The target was a SnoaL-like domain-containing protein. The site was a largely helical surface rich in aromatic and aliphatic side chains, bordered by lysines and arginines.

The target sequence: MIENSEEKKYSKYNIESLEQLIELWEKTYNEQGKLDWSHLLPYYADDIVFRDSIQEIHGIDEFKAMVERLTKRSQELRMKIVNAVKEGNLIFVEWEMTILFKKTRKSVVYGASRLILNDEGKIASQRDYYDLWGDIFDNIPGFNKLYRKFMRRVFG

The starting design, a helical minibinder of 88 residues: SRAKLKELIELFEQMVDTLVNWWEKNYGGPDATDDDYEFLLDMKRSLGAPLSKIAAGALGLSPEESKELYDAMVDISDRKFDAAMAKR

Here is the predicted structure of the unmutated complex.
């Protein structure tokens, strides 16, 4: 006999271990072999705040849209978790994400994420750290040389 | 110097042209989706104003030079990306 309101607080979609997180994040293809990362979404809080090098997103609807845009843009997307550490509700993950966009070479993005879990064990805050220019845009023909020349004129 | 500002603006224009042309070749055209155009907008957000501010800070530009660089880079970005967006 467990009261229903307290069972709602302990949703089965909570992050309980690093092993679980790794399995969830590394699965980018569904059982039909299609690129689909949507199984992650129930583990995110409705009021998720996500931030990376490009944008800051508030709320699960916009987060879902961002995840769907990434998978739709990609011919191949694979996630490999290199390291993970957890201290209380704080999680840091180091990852390598292999991305193949249309008509480009396959590239690897080297990044890290800081996650904050809420009281329900859902991800309520995520910050992604990666080099947008170095890791992603180096594979756009011609652009990498122009970008590096611009930056050398600024910092060199 | 004014020579350096002009060079940076010219490089930035080439960067934007290259990026927009690449996007149009790989994602644009009659089959382009709303998500494809959001990707183009994401690339626009990453350039122009942010890069001009980084450059102004790193070079120690005067307020006048900073405004000149900002206005030129944002104008290039707006014109080139918005022209591609207009084909939607």
């Amino acid at each position: 006999m467990i009261e229903n309101s307290e069972e709602k607080k302990y949703s089965k979609y909570n992050i309980e271990s690093l092993e679980q997180l790794i399995e969830l994040w590394e699965k980018t293809y569904n059982e039909q072999g299609k690129l689909d990362w949507s199984h992650l979404l129930p583990y995110y809080a409705d009021d998720i705040v996500f931030r990376d090098s490009i944008q800051e997103i508030h709320g699960i609807d916009e987060f879902k849209a961002m995840v769907e845009r990434l998978t739709k843009r990609s011919q191949e997307l694979r996630m490999k978790i290199v390291n993970a550490v957890k201290e209380g509700n704080l999680i840091f993950v180091e990852w390598e994400m292999t991305i193949l966009f249309k008509k480009t070479r396959k590239s690897v993005v080297y990044g890290a994420s800081r996650l904050i879990l809420n009281d329900e064990g859902k991800i309520a805050s995520q910050r992604d750290y990666y080099d947008l220019w170095g890791d992603i845009f180096d594979n756009i023909p011609g652009f990498n040389k122009l970008y590096r020349k611009f930056m050398r004129r600024v910092f060199g | 110097s004014r020579a350096k500002l002009k060079e940076l603006i010219e490089l930035f224009e080439q960067m934007v042209d290259t990026l927009v042309n690449w996007w149009e070749k790989n994602y644009g055209g009659p089959d382009a989706t709303d998500d494809d155009y959001e990707f183009l907008l994401d690339m626009k957000r990453s350039l122009g104003a942010p890069l001009s501010k980084i450059a102004a800070g790193a070079l120690g530009l005067s307020p006048e030079e900073s405004k000149e660089l900002y206005d030129a880079m944002v104008d290039i970005s707006d014109r080139k990306f918005d022209a591609a967006m207009a084909k939607r």

All structures and binding effects described here were computed, and none was measured.

## Leu59Lys

We begin in a binder loop, where Leu59 rested against the target's Val154. Under Leu59Lys, predicted binding was greatly improved, and this variant became the current lead.

Lys59 formed a backbone-to-backbone hydrogen bond with Val154 and lay against the target's Phe155. Contacts also shifted farther away, with the binder's Met15 reaching the target's Trp133. That hydrogen bond does not require a lysine side chain, so the benefit may have come from the loop and helices settling differently.

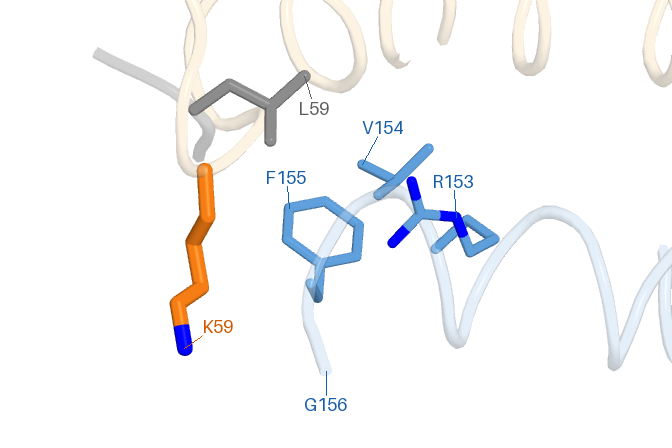
Leu59Lys near target residues Arg153 to Gly156, with the old side chain in gray, the new one in orange and the target's residues in blue. Only one of the repeated predictions is pictured each time, with dashes for its possible hydrogen bonds; the text goes by what most predictions agree on, which may be fewer bonds.

## Leu8Ala and Leu47Met

Leu8, in the binder's first helix, touched the target's Phe150, Arg153 and Val154, while Leu47, in the second, met Trp133. With the current lead as the baseline, Leu8Ala with Leu47Met raised predicted affinity, and both were carried forward.

Ala8 only grazed the target, but Met47 extended across Trp133, Phe137 and Phe143. Flexible methionine often fits well among aromatic rings, although neither substitution was tested alone.

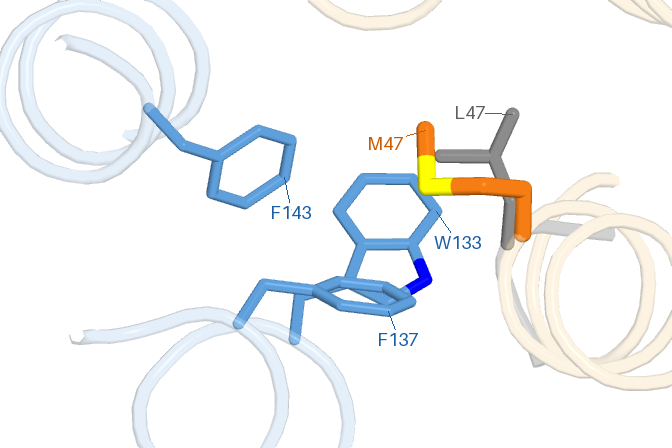
Leu47Met beside the target's Trp133, Phe137 and Phe143.

## Ser46Phe

Next door, the binder's Ser46 touched the target's Leu132 and Phe137, with a backbone hydrogen bond to Trp133. In the model, the Ser46Phe variant looked like a better binder and took over as the current lead.

Phe46 kept those interactions and added the target's Ile54 and Ile136. A large nonpolar ring probably covered this greasy patch more fully than a small, polar serine could.

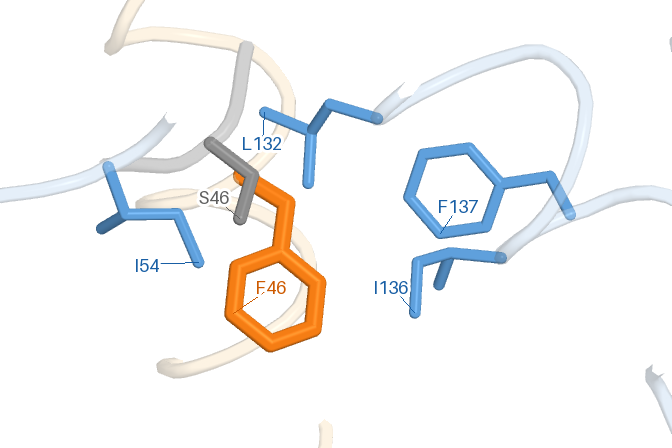
Ser46Phe among the target's Ile54, Leu132, Ile136 and Phe137.

## Arg45Ala and Phe46His

The binder's Arg45 touched the target's Ile54 and sat near the similarly charged Arg69, while Phe46 occupied the patch we just saw. Arg45Ala with Phe46His yielded a binder predicted to grip far less firmly than the current lead, and the pair was dropped.

Ala45 still touched Ile54 and removed the close approach of like charges. His46 kept the ring's neighbors and added a hydrogen bond to the target's Tyr130. Burying a polar ring may have cost more than that bond repaid, though the alanine could also have contributed.

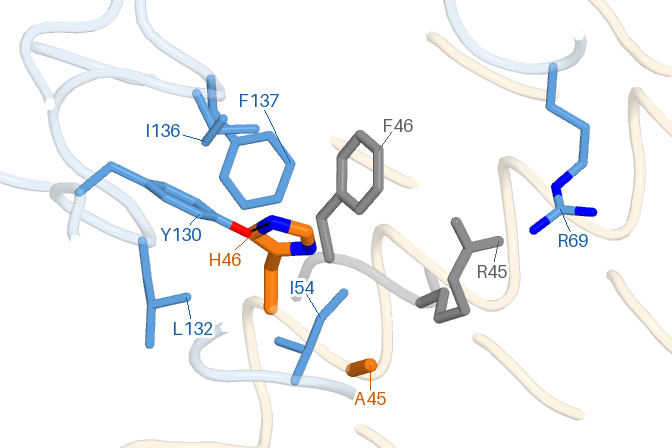
Arg45Ala and Phe46His with the target's Ile54, Arg69, Tyr130, Leu132, Ile136 and Phe137.

## Phe46His and Met47Leu

This variant combined Phe46His, in the same patch, with Met47Leu, where methionine lay against the target's Trp133 and Phe137. The modelled interaction was greatly weakened, so the current lead stood.

Leu47 retained both aromatic partners, and His46 again bonded to Tyr130. With position 47 still nonpolar and in contact, histidine was the likelier culprit.

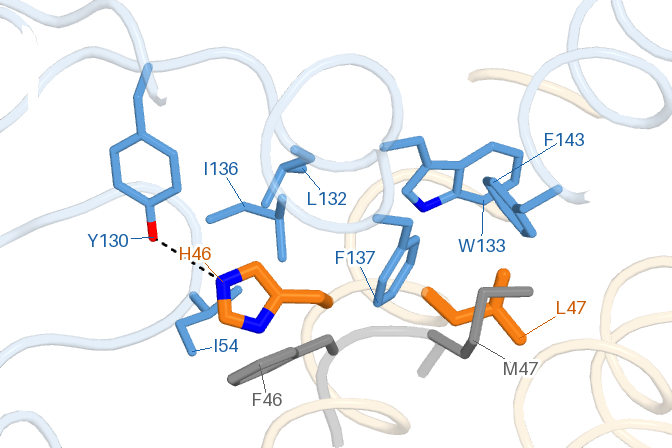
Phe46His and Met47Leu near the target's Tyr130, Leu132, Trp133 and Phe137.

## Glu7Leu

In the binder's first helix, Glu7 lay alongside the target's Arg153 and formed a salt bridge with it. The predicted effect of Glu7Leu on binding was neutral, and it was not adopted.

Leu7 kept the contact without the charge pairing. Perhaps this salt bridge was worth little, or nonpolar contact with the arginine made up for it.

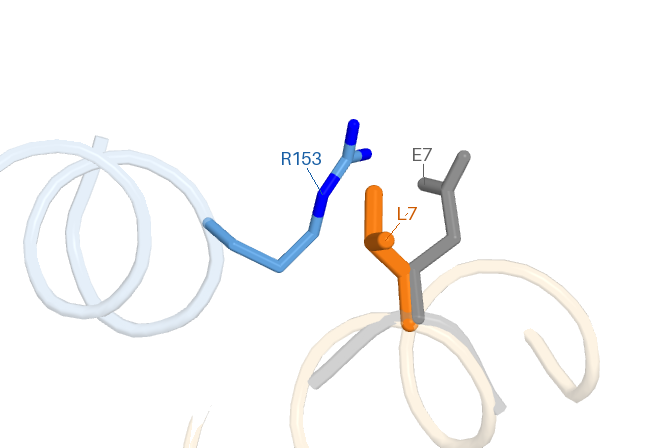
Glu7Leu next to the target's Arg153.

## Asp42Asn

Another salt bridge joined Asp42, in the binder's second helix, to the target's Arg73. Under Asp42Asn, predicted binding was impaired, and aspartate stayed.

Asn42 hardly reached Arg73. Because asparagine is nearly the same size but uncharged, the result suggested that the negative charge mattered here.

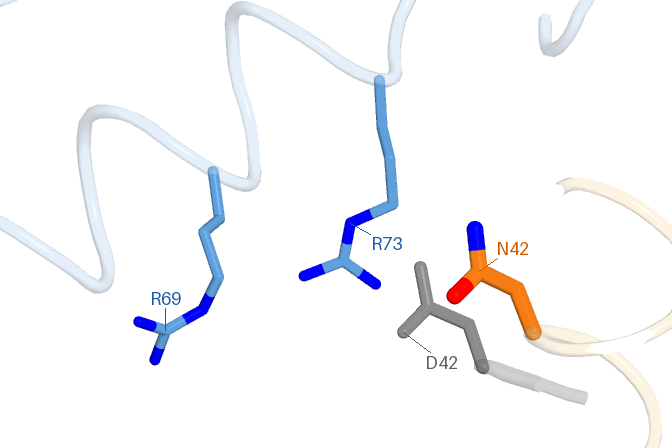
Asp42Asn near the target's Arg69 and Arg73.

## Ala3Glu

Near the binder's amino terminus, Ala3 only brushed the target's Arg153. Ala3Glu kept computed affinity at about the current lead's level and was set aside.

Glu3 remained just as peripheral and formed no salt bridge. An opposite charge nearby apparently offered little without a direct pairing.

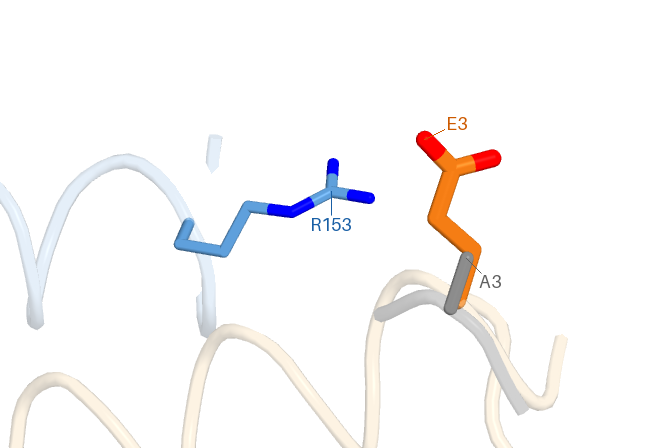
Ala3Glu with the target's Arg153.

## Thr18Val and Phe46Gln

The binder's Thr18 touched the target's Phe143 from the first helix, while Phe46 covered the patch around Leu132 and Ile136. The variant with Thr18Val and Phe46Gln looked like a far worse binder in the model, and neither substitution was kept.

Val18 preserved its contact, whereas Gln46 lost Ile136, and the binder's Met43 lost the target's Phe137. A polar amide in nonpolar surroundings was the more plausible cause, although it was not isolated.

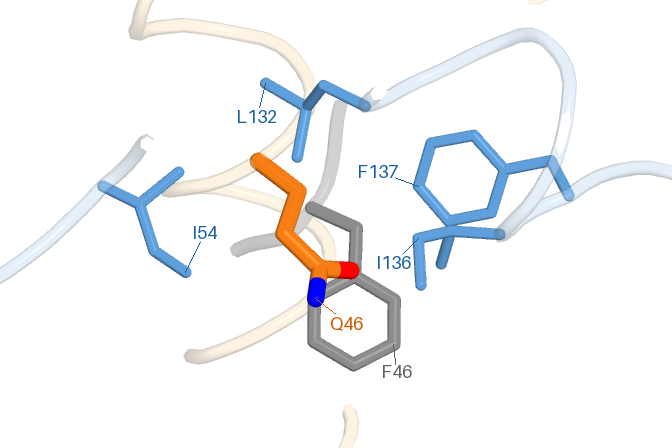
Phe46Gln among the target's Ile54, Leu132, Ile136 and Phe137.

## Phe39Leu and Phe46His

Two rings on the binder's second helix changed together: Phe39, which met the target's Phe101, and Phe46 in its hydrophobic patch. Phe39Leu with Phe46His yielded a binder expected to hold on far less firmly, leaving the current lead in place.

Leu39 lost Phe101 and only skimmed the target's Arg73. His46 kept the patch contacts, this time without bonding to Tyr130. Either change could have hurt, but every variant with a polar replacement for Phe46 had fared much worse.

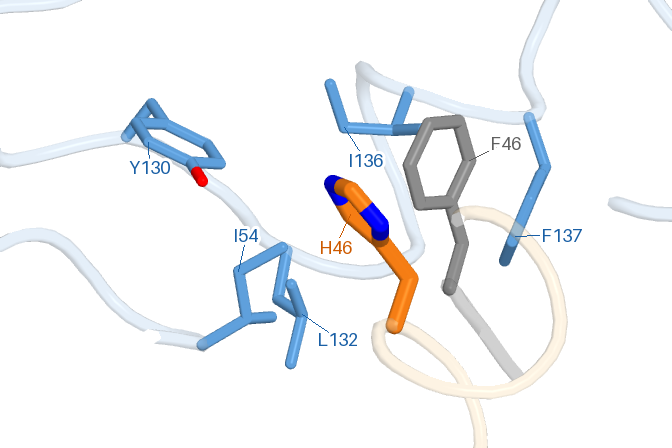
Phe46His with the target's Ile54, Tyr130, Leu132, Ile136 and Phe137.

## Asp35Gly and Met73Glu

The binder's Asp35, in the second helix, formed a salt bridge with the target's Lys72, and Met73, in the third, touched Phe150. With Asp35Gly and Met73Glu, the predicted interaction was greatly weakened, and both were discarded.

Gly35 lost the bridge, and Glu73 scarcely met Phe150. Glycine also tends to destabilize helices, and a carboxylate is a poor partner for an aromatic face, so either could have been responsible.

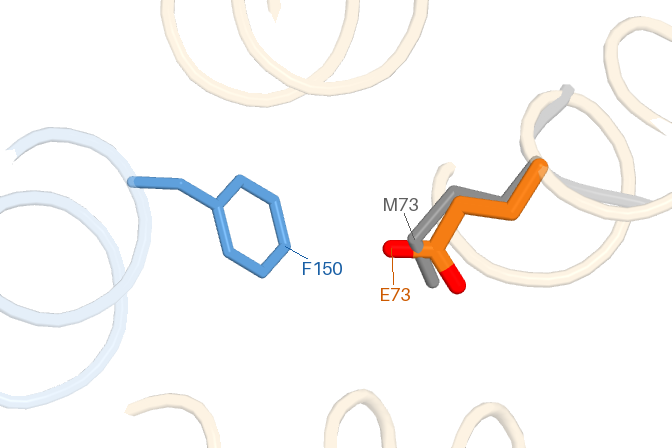
Met73Glu beside the target's Phe150.

## Arg45Tyr

We return to the binder's Arg45, against the target's Ile54 and close to Arg69. Judged against the current lead, the effect of Arg45Tyr was a reduction in predicted binding, so arginine remained.

Tyr45 kept the Ile54 contact and removed the apparent charge repulsion. The contacts did not explain the decline.

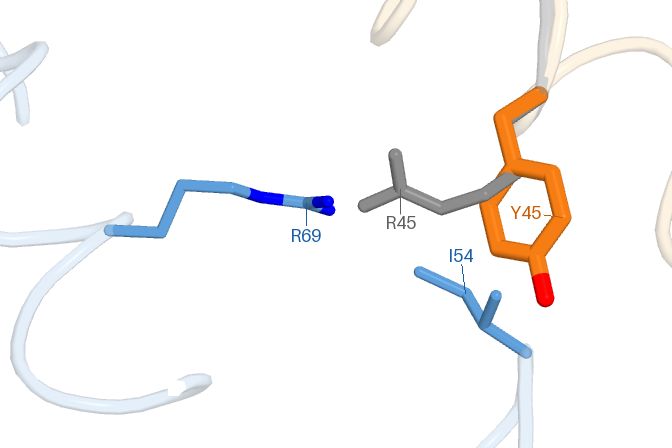
Arg45Tyr near the target's Ile54 and Arg69.

## Glu7Leu and Leu19Ile

In the binder's first helix, Glu7 paired with the target's Arg153, and Leu19 sat against Phe137 and Phe143. Under Glu7Leu with Leu19Ile, modelled binding was preserved, and the current lead was unchanged.

Leu7 again gave up the salt bridge, while Ile19 kept both rings and added the target's Ile140. Since Glu7Leu alone had been neutral, position 19 seemed to accept either aliphatic shape.

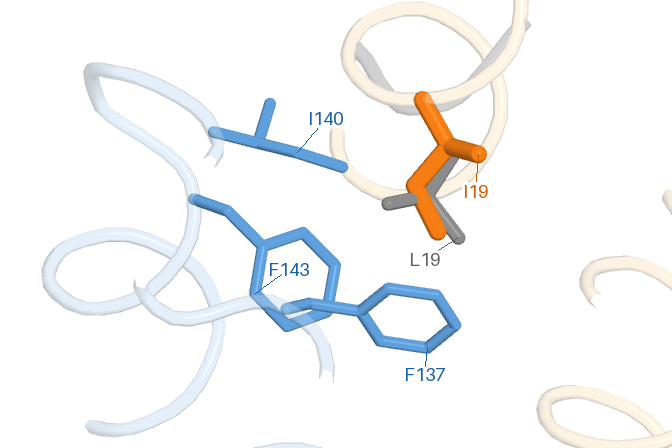
Leu19Ile with the target's Phe137, Ile140 and Phe143.

## Asp42Tyr

The binder's Asp42, the salt-bridge partner of the target's Arg73, was next replaced by tyrosine. Asp42Tyr sharply lowered predicted affinity and was not retained.

Tyr42 instead touched and hydrogen-bonded to the target's Arg69, and the bridge from the binder's Asp36 to the target's Lys102 also disappeared. As with asparagine, losing the charge probably hurt, and the extra bulk may have added to the cost.

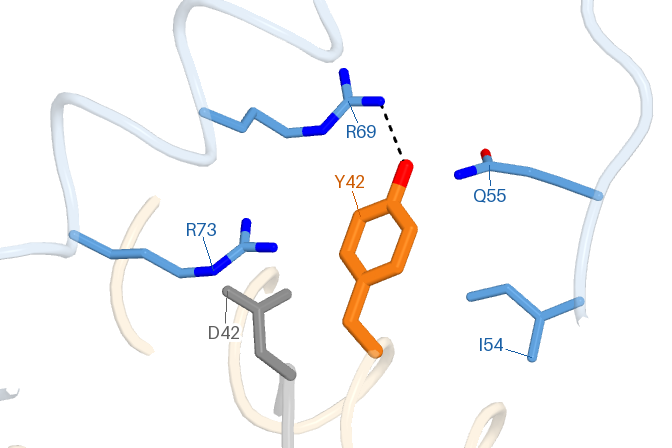
Asp42Tyr near the target's Ile54, Gln55, Arg69 and Arg73.

## Lys4His

Early in the binder's first helix, Lys4 touched the target's Arg153 and Val154 and hydrogen-bonded to the latter's backbone. The Lys4His variant looked neither better nor worse in predicted binding, and lysine was kept.

His4 made no stable contact with the target, suggesting that this end of the helix contributed little.

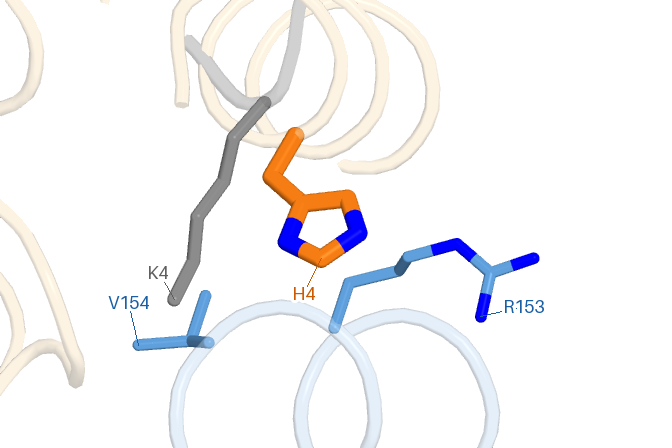
Lys4His beside the target's Arg153 and Val154.

## What the predictions favored

The best design overall carried Leu8Ala, Ser46Phe, Leu47Met and Leu59Lys. It had a confidently modelled interface and was predicted to bind far better than the start.

Its sequence: SRAKLKEAIELFEQMVDTLVNWWEKNYGGPDATDDDYEFLLDMKRFMGAPLSKIAAGAKGLSPEESKELYDAMVDISDRKFDAAMAKR

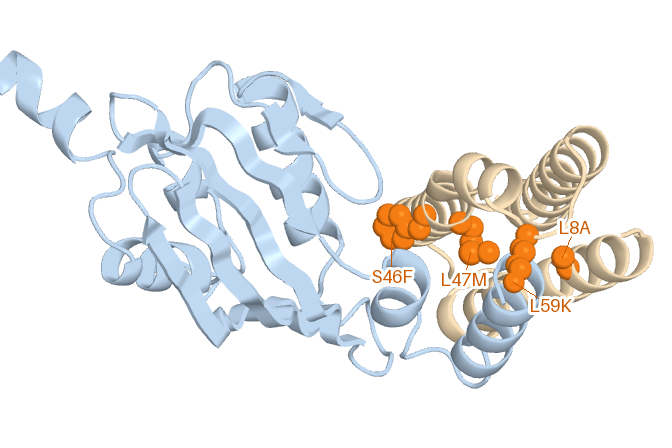
The final complex, with the target in pale blue, the binder in pale orange and the side chains that differ from the start as orange spheres.

The predictions favored broad nonpolar coverage of the target's hydrophobic surface. On the binder, that meant phenylalanine at 46 against the patch around Leu132 and Ile136, and methionine at 47, introduced together with Ala8, against Trp133 and Phe137. Leucine or isoleucine served at 19, while Phe12, Met15 and Trp22 supplied further contacts that were never varied. Lysine was preferred to leucine at 59, where the loop bonded to the target's backbone.

At the positively charged border, the model favored aspartate at binder position 42, facing the target's Arg73, and arginine over tyrosine at 45. Asp35, Phe39 and Met73 looked worth keeping, though each was changed only alongside another residue. Positions 3, 4 and 7 tolerated the substitutions tried. The clearest things to avoid, according to the predictions, were removing the charge at 42 and placing a polar side chain at 46, even one that offered an extra hydrogen bond.